# A nanobody against a Pseudomonas ribosomal subunit interface protein

The target is a ribosomal subunit interface protein from Pseudomonas, or possibly one domain of it: MQVLVNSDNHIDTSSSQASGIREHVQHKLQRFEDHLTRIELHLSDENGHKGGQDKRCQIEARPKGRDPVSVSHQAETLNQAIEGAMDKLGTVLERAVARTRVH

The starting binder is a nanobody (VHH): DVQLQESGGGSVQAGGSLTLSCTASGLNVKYTAMGWYRQAPGKERELIATIYSFGRTKYKDSVQGRFIITRDNTGDNTKSTVTLQMNRLKPEDTAVYYCNTLEIFTGKETWGQGTRVTVSS

Computed backbone of the complex, before any changes:
Amino acid sequence: MQVLVNSDNHIDTSSSQASGIREHVQHKLQRFEDHLTRIELHLSDENGHKGGQDKRCQIEARPKGRDPVSVSHQAETLNQAIEGAMDKLGTVLERAVARTRVH
Amino acid sequence: DVQLQESGGGSVQAGGSLTLSCTASGLNVKYTAMGWYRQAPGKERELIATIYSFGRTKYKDSVQGRFIITRDNTGDNTKSTVTLQMNRLKPEDTAVYYCNTLEIFTGKETWGQGTRVTVSS
């Protein structure tokens, strides 16, 4: 399972920081490793101001042999945006795995 | 705030070994990468080894196979000790070595004071 992290011009994500986020996501979603080829995170800051829910994480996941799925979450902090998006993705993928298991 | 305590530097002959230690406290272990940088006289500081919260490591090519970074997480997710085992040391390894922490979601870094390592031929 390959994990990619992309950020827009409004988020300053160093290469070391991006590597740390990739490793965290890889670990949190490792239960789906046999079902996925690729995960892409797209990080953005919707207004660049402190306060409000201005951090956004969009995740595109590529299940083996199926169409990609996408989720997103917006929150006050980058941590909360990423964790919320991963929770939504986990729910979607768990439902997808349950359907194929019955098949 | 993160607190760092480094130890283990000194002088050794070429071919010898040294172990550096760095204890970090006041951090969130799950969200903190740790690593070692070094700075030789007249050169820029360079990253030589990184260890992530879940145990994956990365090394600069010049130290790959000679240096081993390990991490022991203790306390309730708030304390981490990182060790750099430096084997088959060369005069080129002479530098000040710095422990570093990086909070991955904020980008906040904390740096150690530096530990001198001298390798004589």

The site is helical. One stretch of the target presents S16, Q17, S19, G20, I21, E23, H24, H27 and K28, and another adds L78, N79 and I82. Numbering runs sequentially along each chain and follows no antibody scheme. All structures and effects on binding described here are computed, not measured.

## CDR3 and the surface around Q17

The first variant carries G107L in the binder's CDR3, and the modelled interface deteriorates sharply. The glycine only grazes target Q17, yet with leucine there is no reliable binding pose. The loop may need glycine's backbone freedom, or may simply lack room for a side chain.

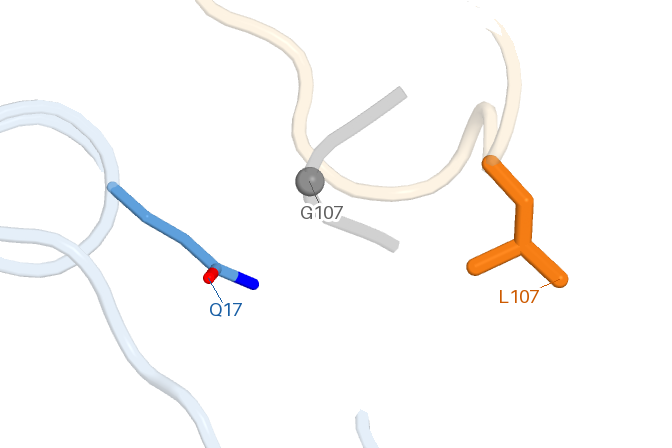
G107L is laid onto the earlier design's pose near Q17, with the old side chain in gray, the new one in orange and the target in blue. Here and below, any dashes link polar atoms that lie close in one sampled model; only those that persist from model to model count as bonds in the text.

L102Y, in the same loop, is predicted to bind much worse. The leucine rests against target S16, whereas the tyrosine variant cannot be placed with confidence. A long, rigid ring plausibly fits poorly in this space.

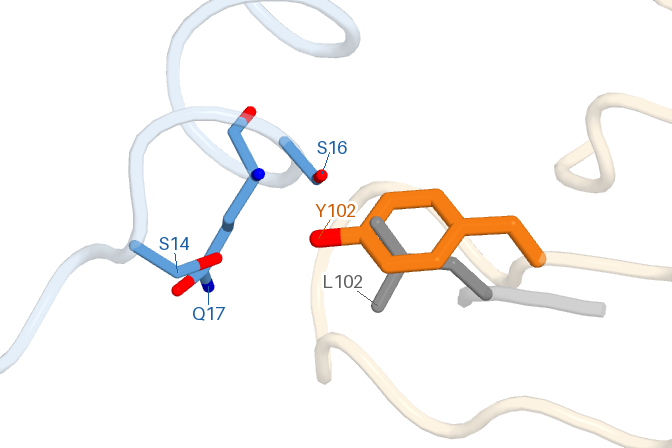
L102Y is shown with target S14, S16 and Q17.

F105Y is expected to reduce affinity. Binder F105 lies against target I21, H24, N79 and I82, and its backbone hydrogen-bonds to Q17. Tyrosine finds a hydrogen bond to target E83 but gives up the Q17 bond and the packing on H24. Satisfying the hydroxyl may pull the ring out of a largely hydrophobic seat.

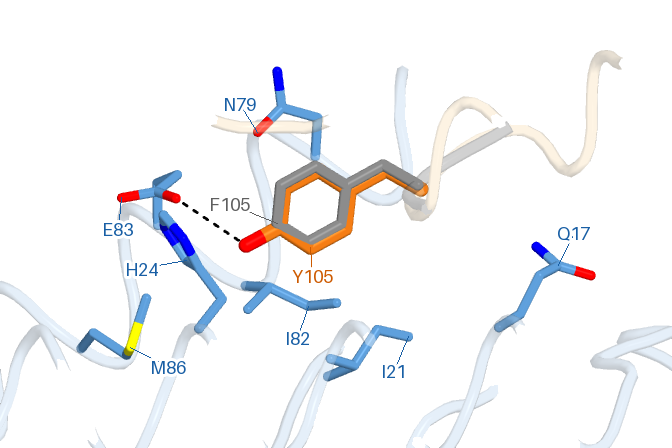
F105Y is shown among target Q17, I21, H24, N79, I82 and E83.

## The contacts at E23 and H24

With R56L in CDR2, the modelled interface deteriorates badly. The arginine lies along target E23 and forms a salt bridge with it, and the leucine variant has no dependable pose. A purely apolar side chain is probably a poor neighbour for this carboxylate, although that does not show that the salt bridge itself is required.

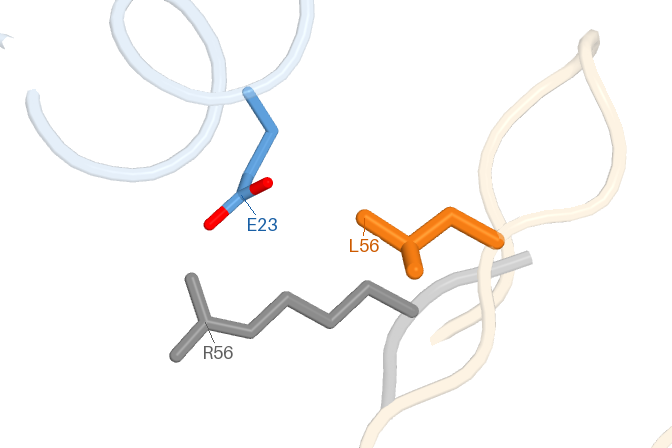
R56L is shown beside target E23.

Y31H, in CDR1, is predicted to bind better and becomes the best design so far. Tyrosine packs against target H24 and N79, while histidine only brushes them. The contacts do not explain the gain, though a smaller ring might ease crowding, since binder F105 uses the same two residues.

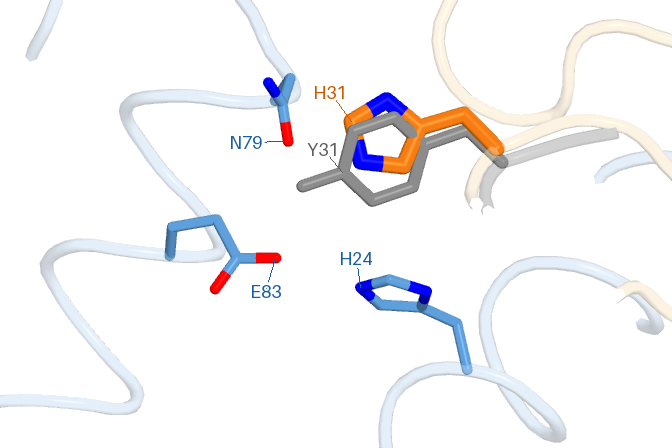
Y31H is shown with target H24, N79 and E83.

On that background, I104A is expected to reduce affinity greatly. This CDR3 isoleucine covers target G20 and H24, with its backbone hydrogen-bonded to Q17. Alanine leaves no convincing pose. A glycine on a helix face makes a shallow hollow, and a methyl group is probably too small to fill it.

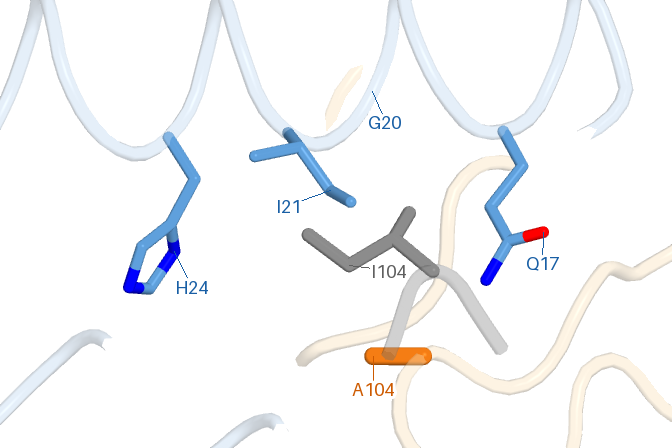
I104A is laid onto the earlier design's pose, with target Q17, G20, I21 and H24.

## CDR2 and CDR3 on either side of G20

The modelled interface improves with Y52F, which is carried forward alongside Y31H. Both rings pack on target S19, G20 and E23, so the differences appear further along CDR2. The backbones of binder F54 and G55 now hydrogen-bond to E23, F54 also packs against it, and R56 loses its salt bridge. Removing the hydroxyl seems to let the loop settle around the glutamate, with backbone amides serving as its partners.

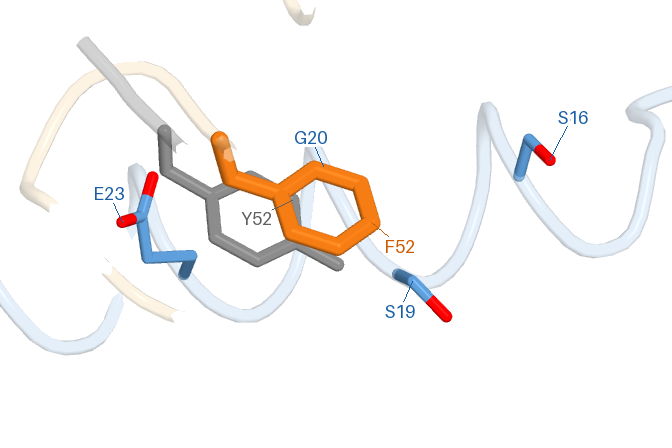
Y52F is shown against target S16, S19, G20 and E23.

F54N is predicted to bind far worse. Besides its backbone bond to target E23, the phenylalanine spreads across E23, H24 and H27. With asparagine, no pose is trustworthy. A small amide presumably cannot replace a broad ring lying against these histidines.

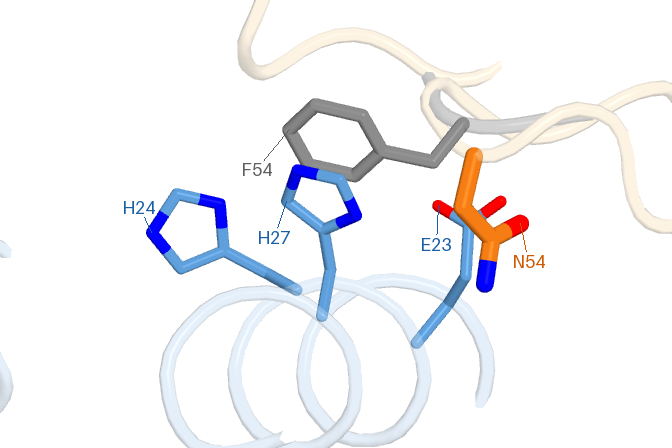
F54N is laid onto the earlier design's pose, with target E23, H24 and H27.

Next door, G55P also makes the modelled interface deteriorate severely. The glycine's contact is a backbone hydrogen bond to target E23, and the proline variant has no credible pose. Proline lacks an amide hydrogen and restricts the backbone, and either property could disrupt this turn.

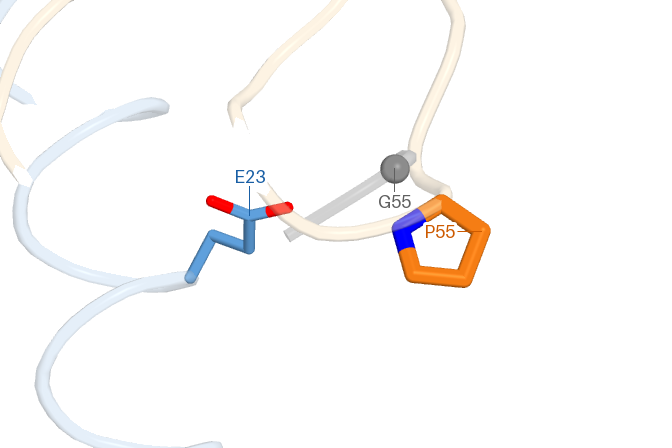
G55P is laid onto the earlier design's pose beside target E23.

In CDR3, I104Q is expected to reduce affinity drastically. Isoleucine here packs on target G20, I21 and H24 while its backbone bonds to Q17, but the glutamine variant cannot be docked with confidence. Taken with the alanine result, this suggests that the position needs hydrophobic character as well as bulk.

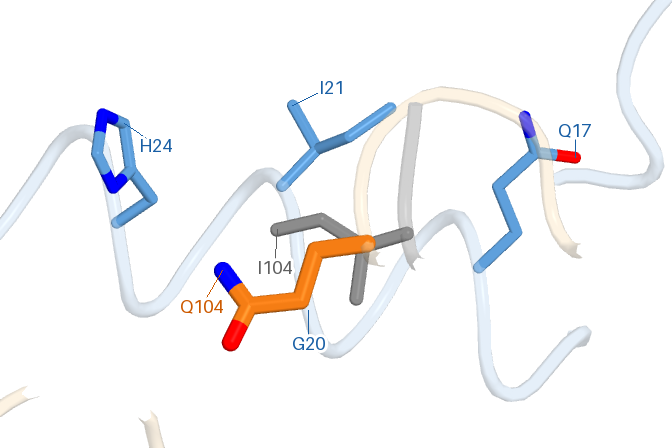
I104Q is shown with target Q17, G20, I21 and H24.

The F52N variant is predicted to bind much worse. The ring that covers target S19, G20 and E23 is gone, and no reliable pose remains. Since removing a hydroxyl helped at this position, a broad apolar face seems to suit the patch better than a polar group does.

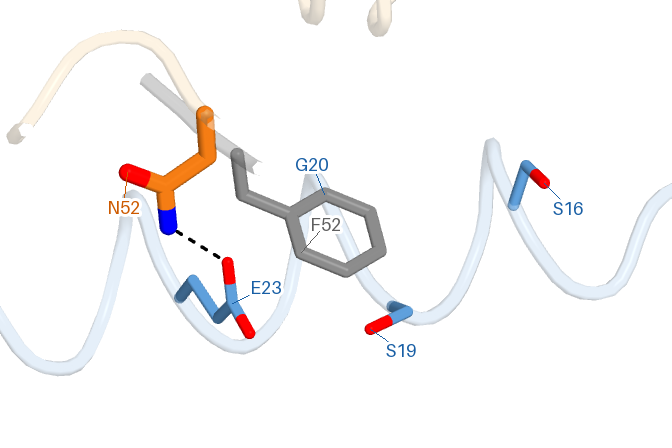
F52N is shown against target S16, S19, G20 and E23.

## The surface around H24 and K28

K30E, in CDR1, is expected to enhance affinity, and it joins Y31H and Y52F in the best design so far. The lysine makes only a glancing contact with target H24, and in the starting design it lay close to the like charge of target K28. Glutamate forms a salt bridge with K28, and its backbone hydrogen-bonds to H24. Turning a likely repulsion into an attraction is the natural reading.

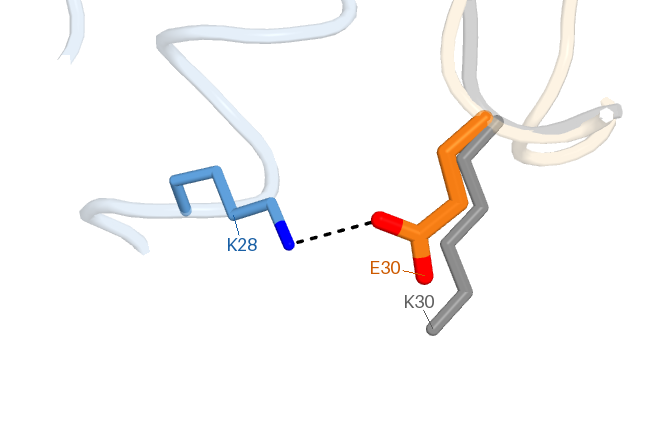
K30E is shown beside target K28.

With F54Y, predicted binding is essentially unchanged, and the phenylalanine stays. Tyrosine keeps the backbone bond to target E23 and the packing on E23, H24 and H27. It adds a hydrogen bond to H24, but binder E30 loses its own bond to that histidine. The exchange looks even, and the ring appears to be what matters.

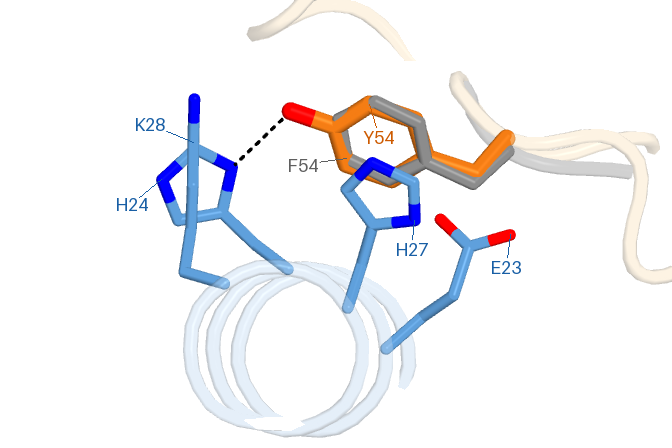
F54Y is shown with target E23, H24, H27 and K28.

When I104Q is tried with E30 in place, the modelled interface again deteriorates steeply. This time there is a pose to inspect. Glutamine touches target G20 and hydrogen-bonds to its backbone, but loses isoleucine's packing on I21 and H24 and the backbone bond to Q17.

Elsewhere, binder E30 lets go of H24 and K28, and F52 leaves S19. New polar links appear, from binder H31 to E83, R56 to E23 and the F105 backbone to Q17. They apparently cannot make up for the loss of hydrophobic fit at the centre.

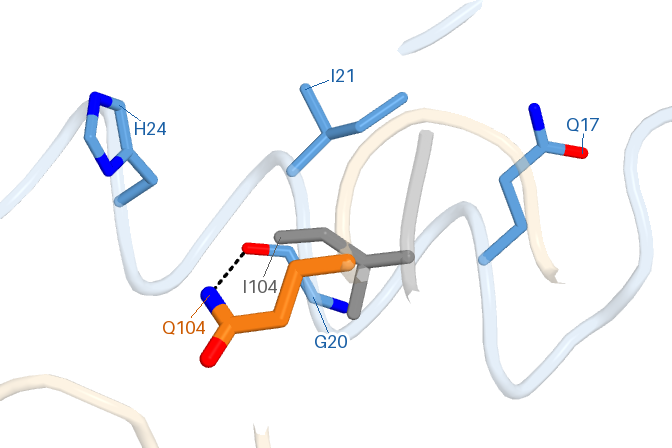
I104Q in the design carrying E30 is shown with target Q17, G20, I21 and H24.

The reversion H31Y is predicted to bind worse. Tyrosine restores firm packing on target H24 and N79, but the backbone bonds from binder E30 to H24 and from S53 to E23 disappear. Histidine is thus preferred in both backgrounds, perhaps because the larger ring holds its neighbours slightly out of place.

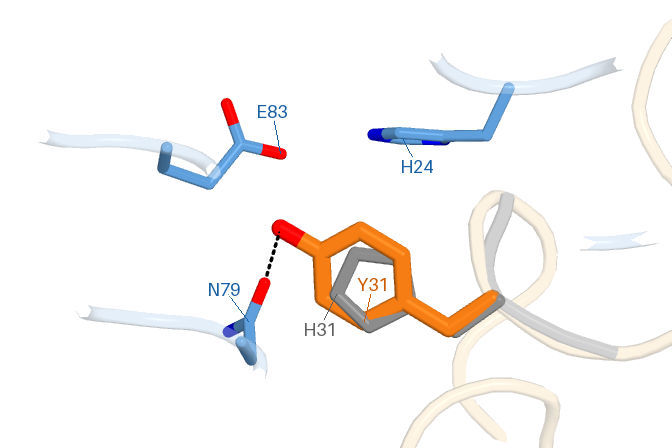
H31Y is shown with target H24, N79 and E83.

## The face spanning S16, E23 and I82

F52V is expected to reduce affinity. Where phenylalanine covers target S19, G20 and E23, valine just reaches E23. Binder S53 and F54 lose their backbone bonds to E23, and E30 loses its bond to H24. Binder R56 and K58 form salt bridges to E23 instead, and the F105 backbone bonds to Q17. Being apolar is apparently not enough here, and the ring's breadth may be what seats CDR2.

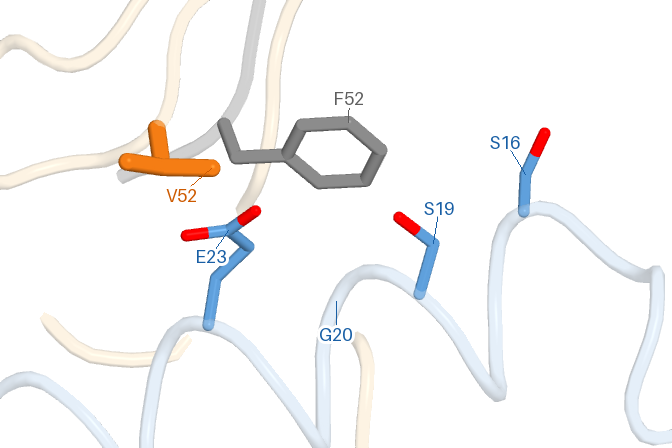
F52V is shown against target S16, S19, G20 and E23.

The modelled interface deteriorates greatly with L102S. Leucine now packs on target S16 and Q17, whereas serine makes no lasting contact. Binder I104 also slips off I21, and E30 loses its bond to H24. With both tyrosine and serine faring poorly, this position seems to need a medium-sized aliphatic side chain.

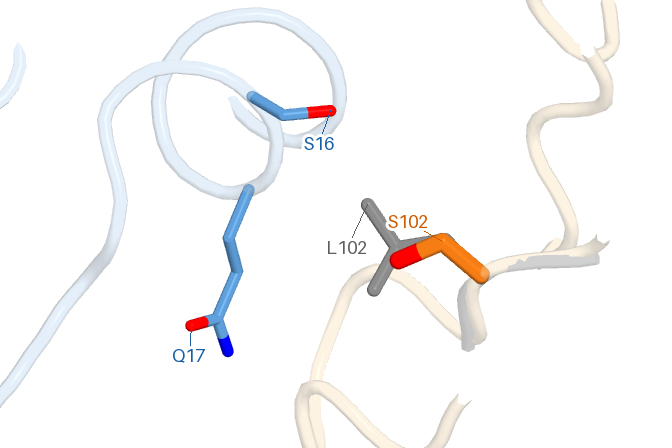
L102S is shown with target S16 and Q17.

F105S is predicted to bind far worse. Phenylalanine bridges both stretches of the site, touching target I21 and H24 on one and N79 and I82 on the other. Serine yields no believable pose, presumably because it leaves that space empty.

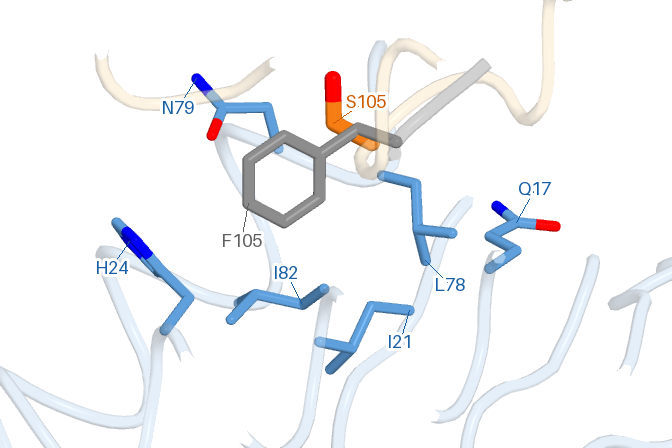
F105S is shown among target Q17, I21, H24, L78, N79 and I82.

F105Y, tested on the current background, is expected to reduce affinity by a wide margin. Tyrosine hydrogen-bonds to target H24 and E83, and its backbone to Q17. Its packing, however, shifts from I21 and H24 toward L78, while N79 and I82 are retained. In CDR2, binder S53 and F54 lose their backbone bonds to E23 and F54 stops packing on it, as the R56 salt bridge returns. Both tyrosine variants reach E83 and give up packing on H24, which suggests that the hydroxyl draws the ring away from its preferred position.

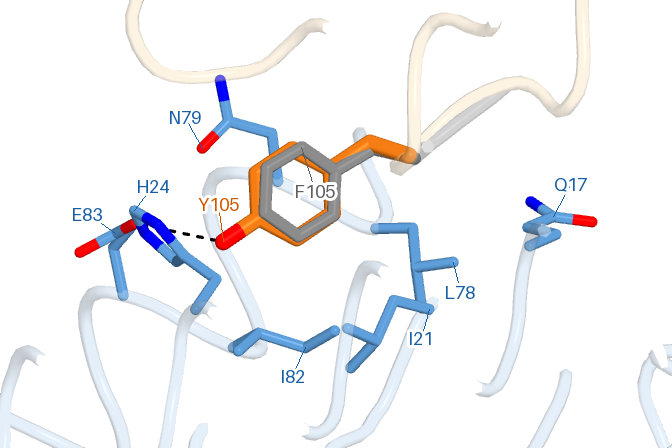
F105Y in the design carrying E30 is shown among target Q17, I21, H24, L78, N79, I82 and E83.

## The assembled interface

The best design overall carries K30E, Y31H and Y52F. It has a confidently modelled interface and is predicted to bind far better than the starting nanobody.

Its sequence is: DVQLQESGGGSVQAGGSLTLSCTASGLNVEHTAMGWYRQAPGKERELIATIFSFGRTKYKDSVQGRFIITRDNTGDNTKSTVTLQMNRLKPEDTAVYYCNTLEIFTGKETWGQGTRVTVSS

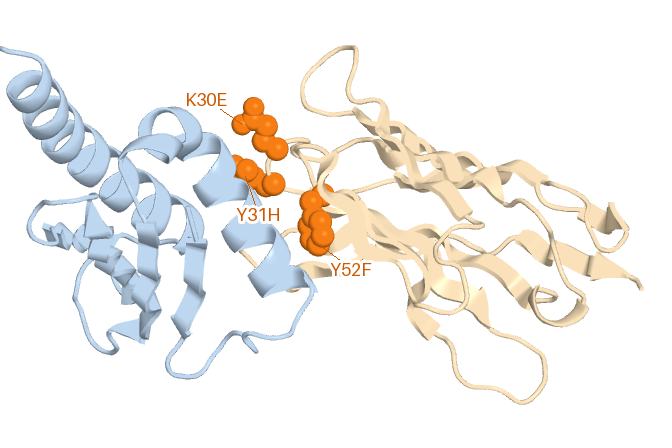
The whole final complex is shown with the target in pale blue, the binder in pale orange and the side chains that differ from the start as orange spheres.

## What this target wants

The predictions favor close hydrophobic packing from CDR3. That means leucine at binder position 102 against target S16 and Q17, isoleucine at 104 over G20, I21 and H24, and phenylalanine at 105 between I21, H24, N79 and I82. Smaller or more polar side chains are disfavored at these positions, as is tyrosine at 102 or 105 and leucine in place of G107.

In CDR2, they favor phenylalanine at 52 over target S19, G20 and E23, and phenylalanine or tyrosine at 54 against H24 and H27. Target E23 is best met by the backbone of binder residues 53 to 56, so proline at 55 should be avoided. Arginine is preferred to leucine at 56, even though its salt bridge is absent from the best design.

In CDR1, they favor glutamate at 30 opposite target K28, and histidine over tyrosine at 31. Across the site, added hydrogen bonds or salt bridges are not predicted to pay when they come at the cost of the central packing or the backbone's grip on E23.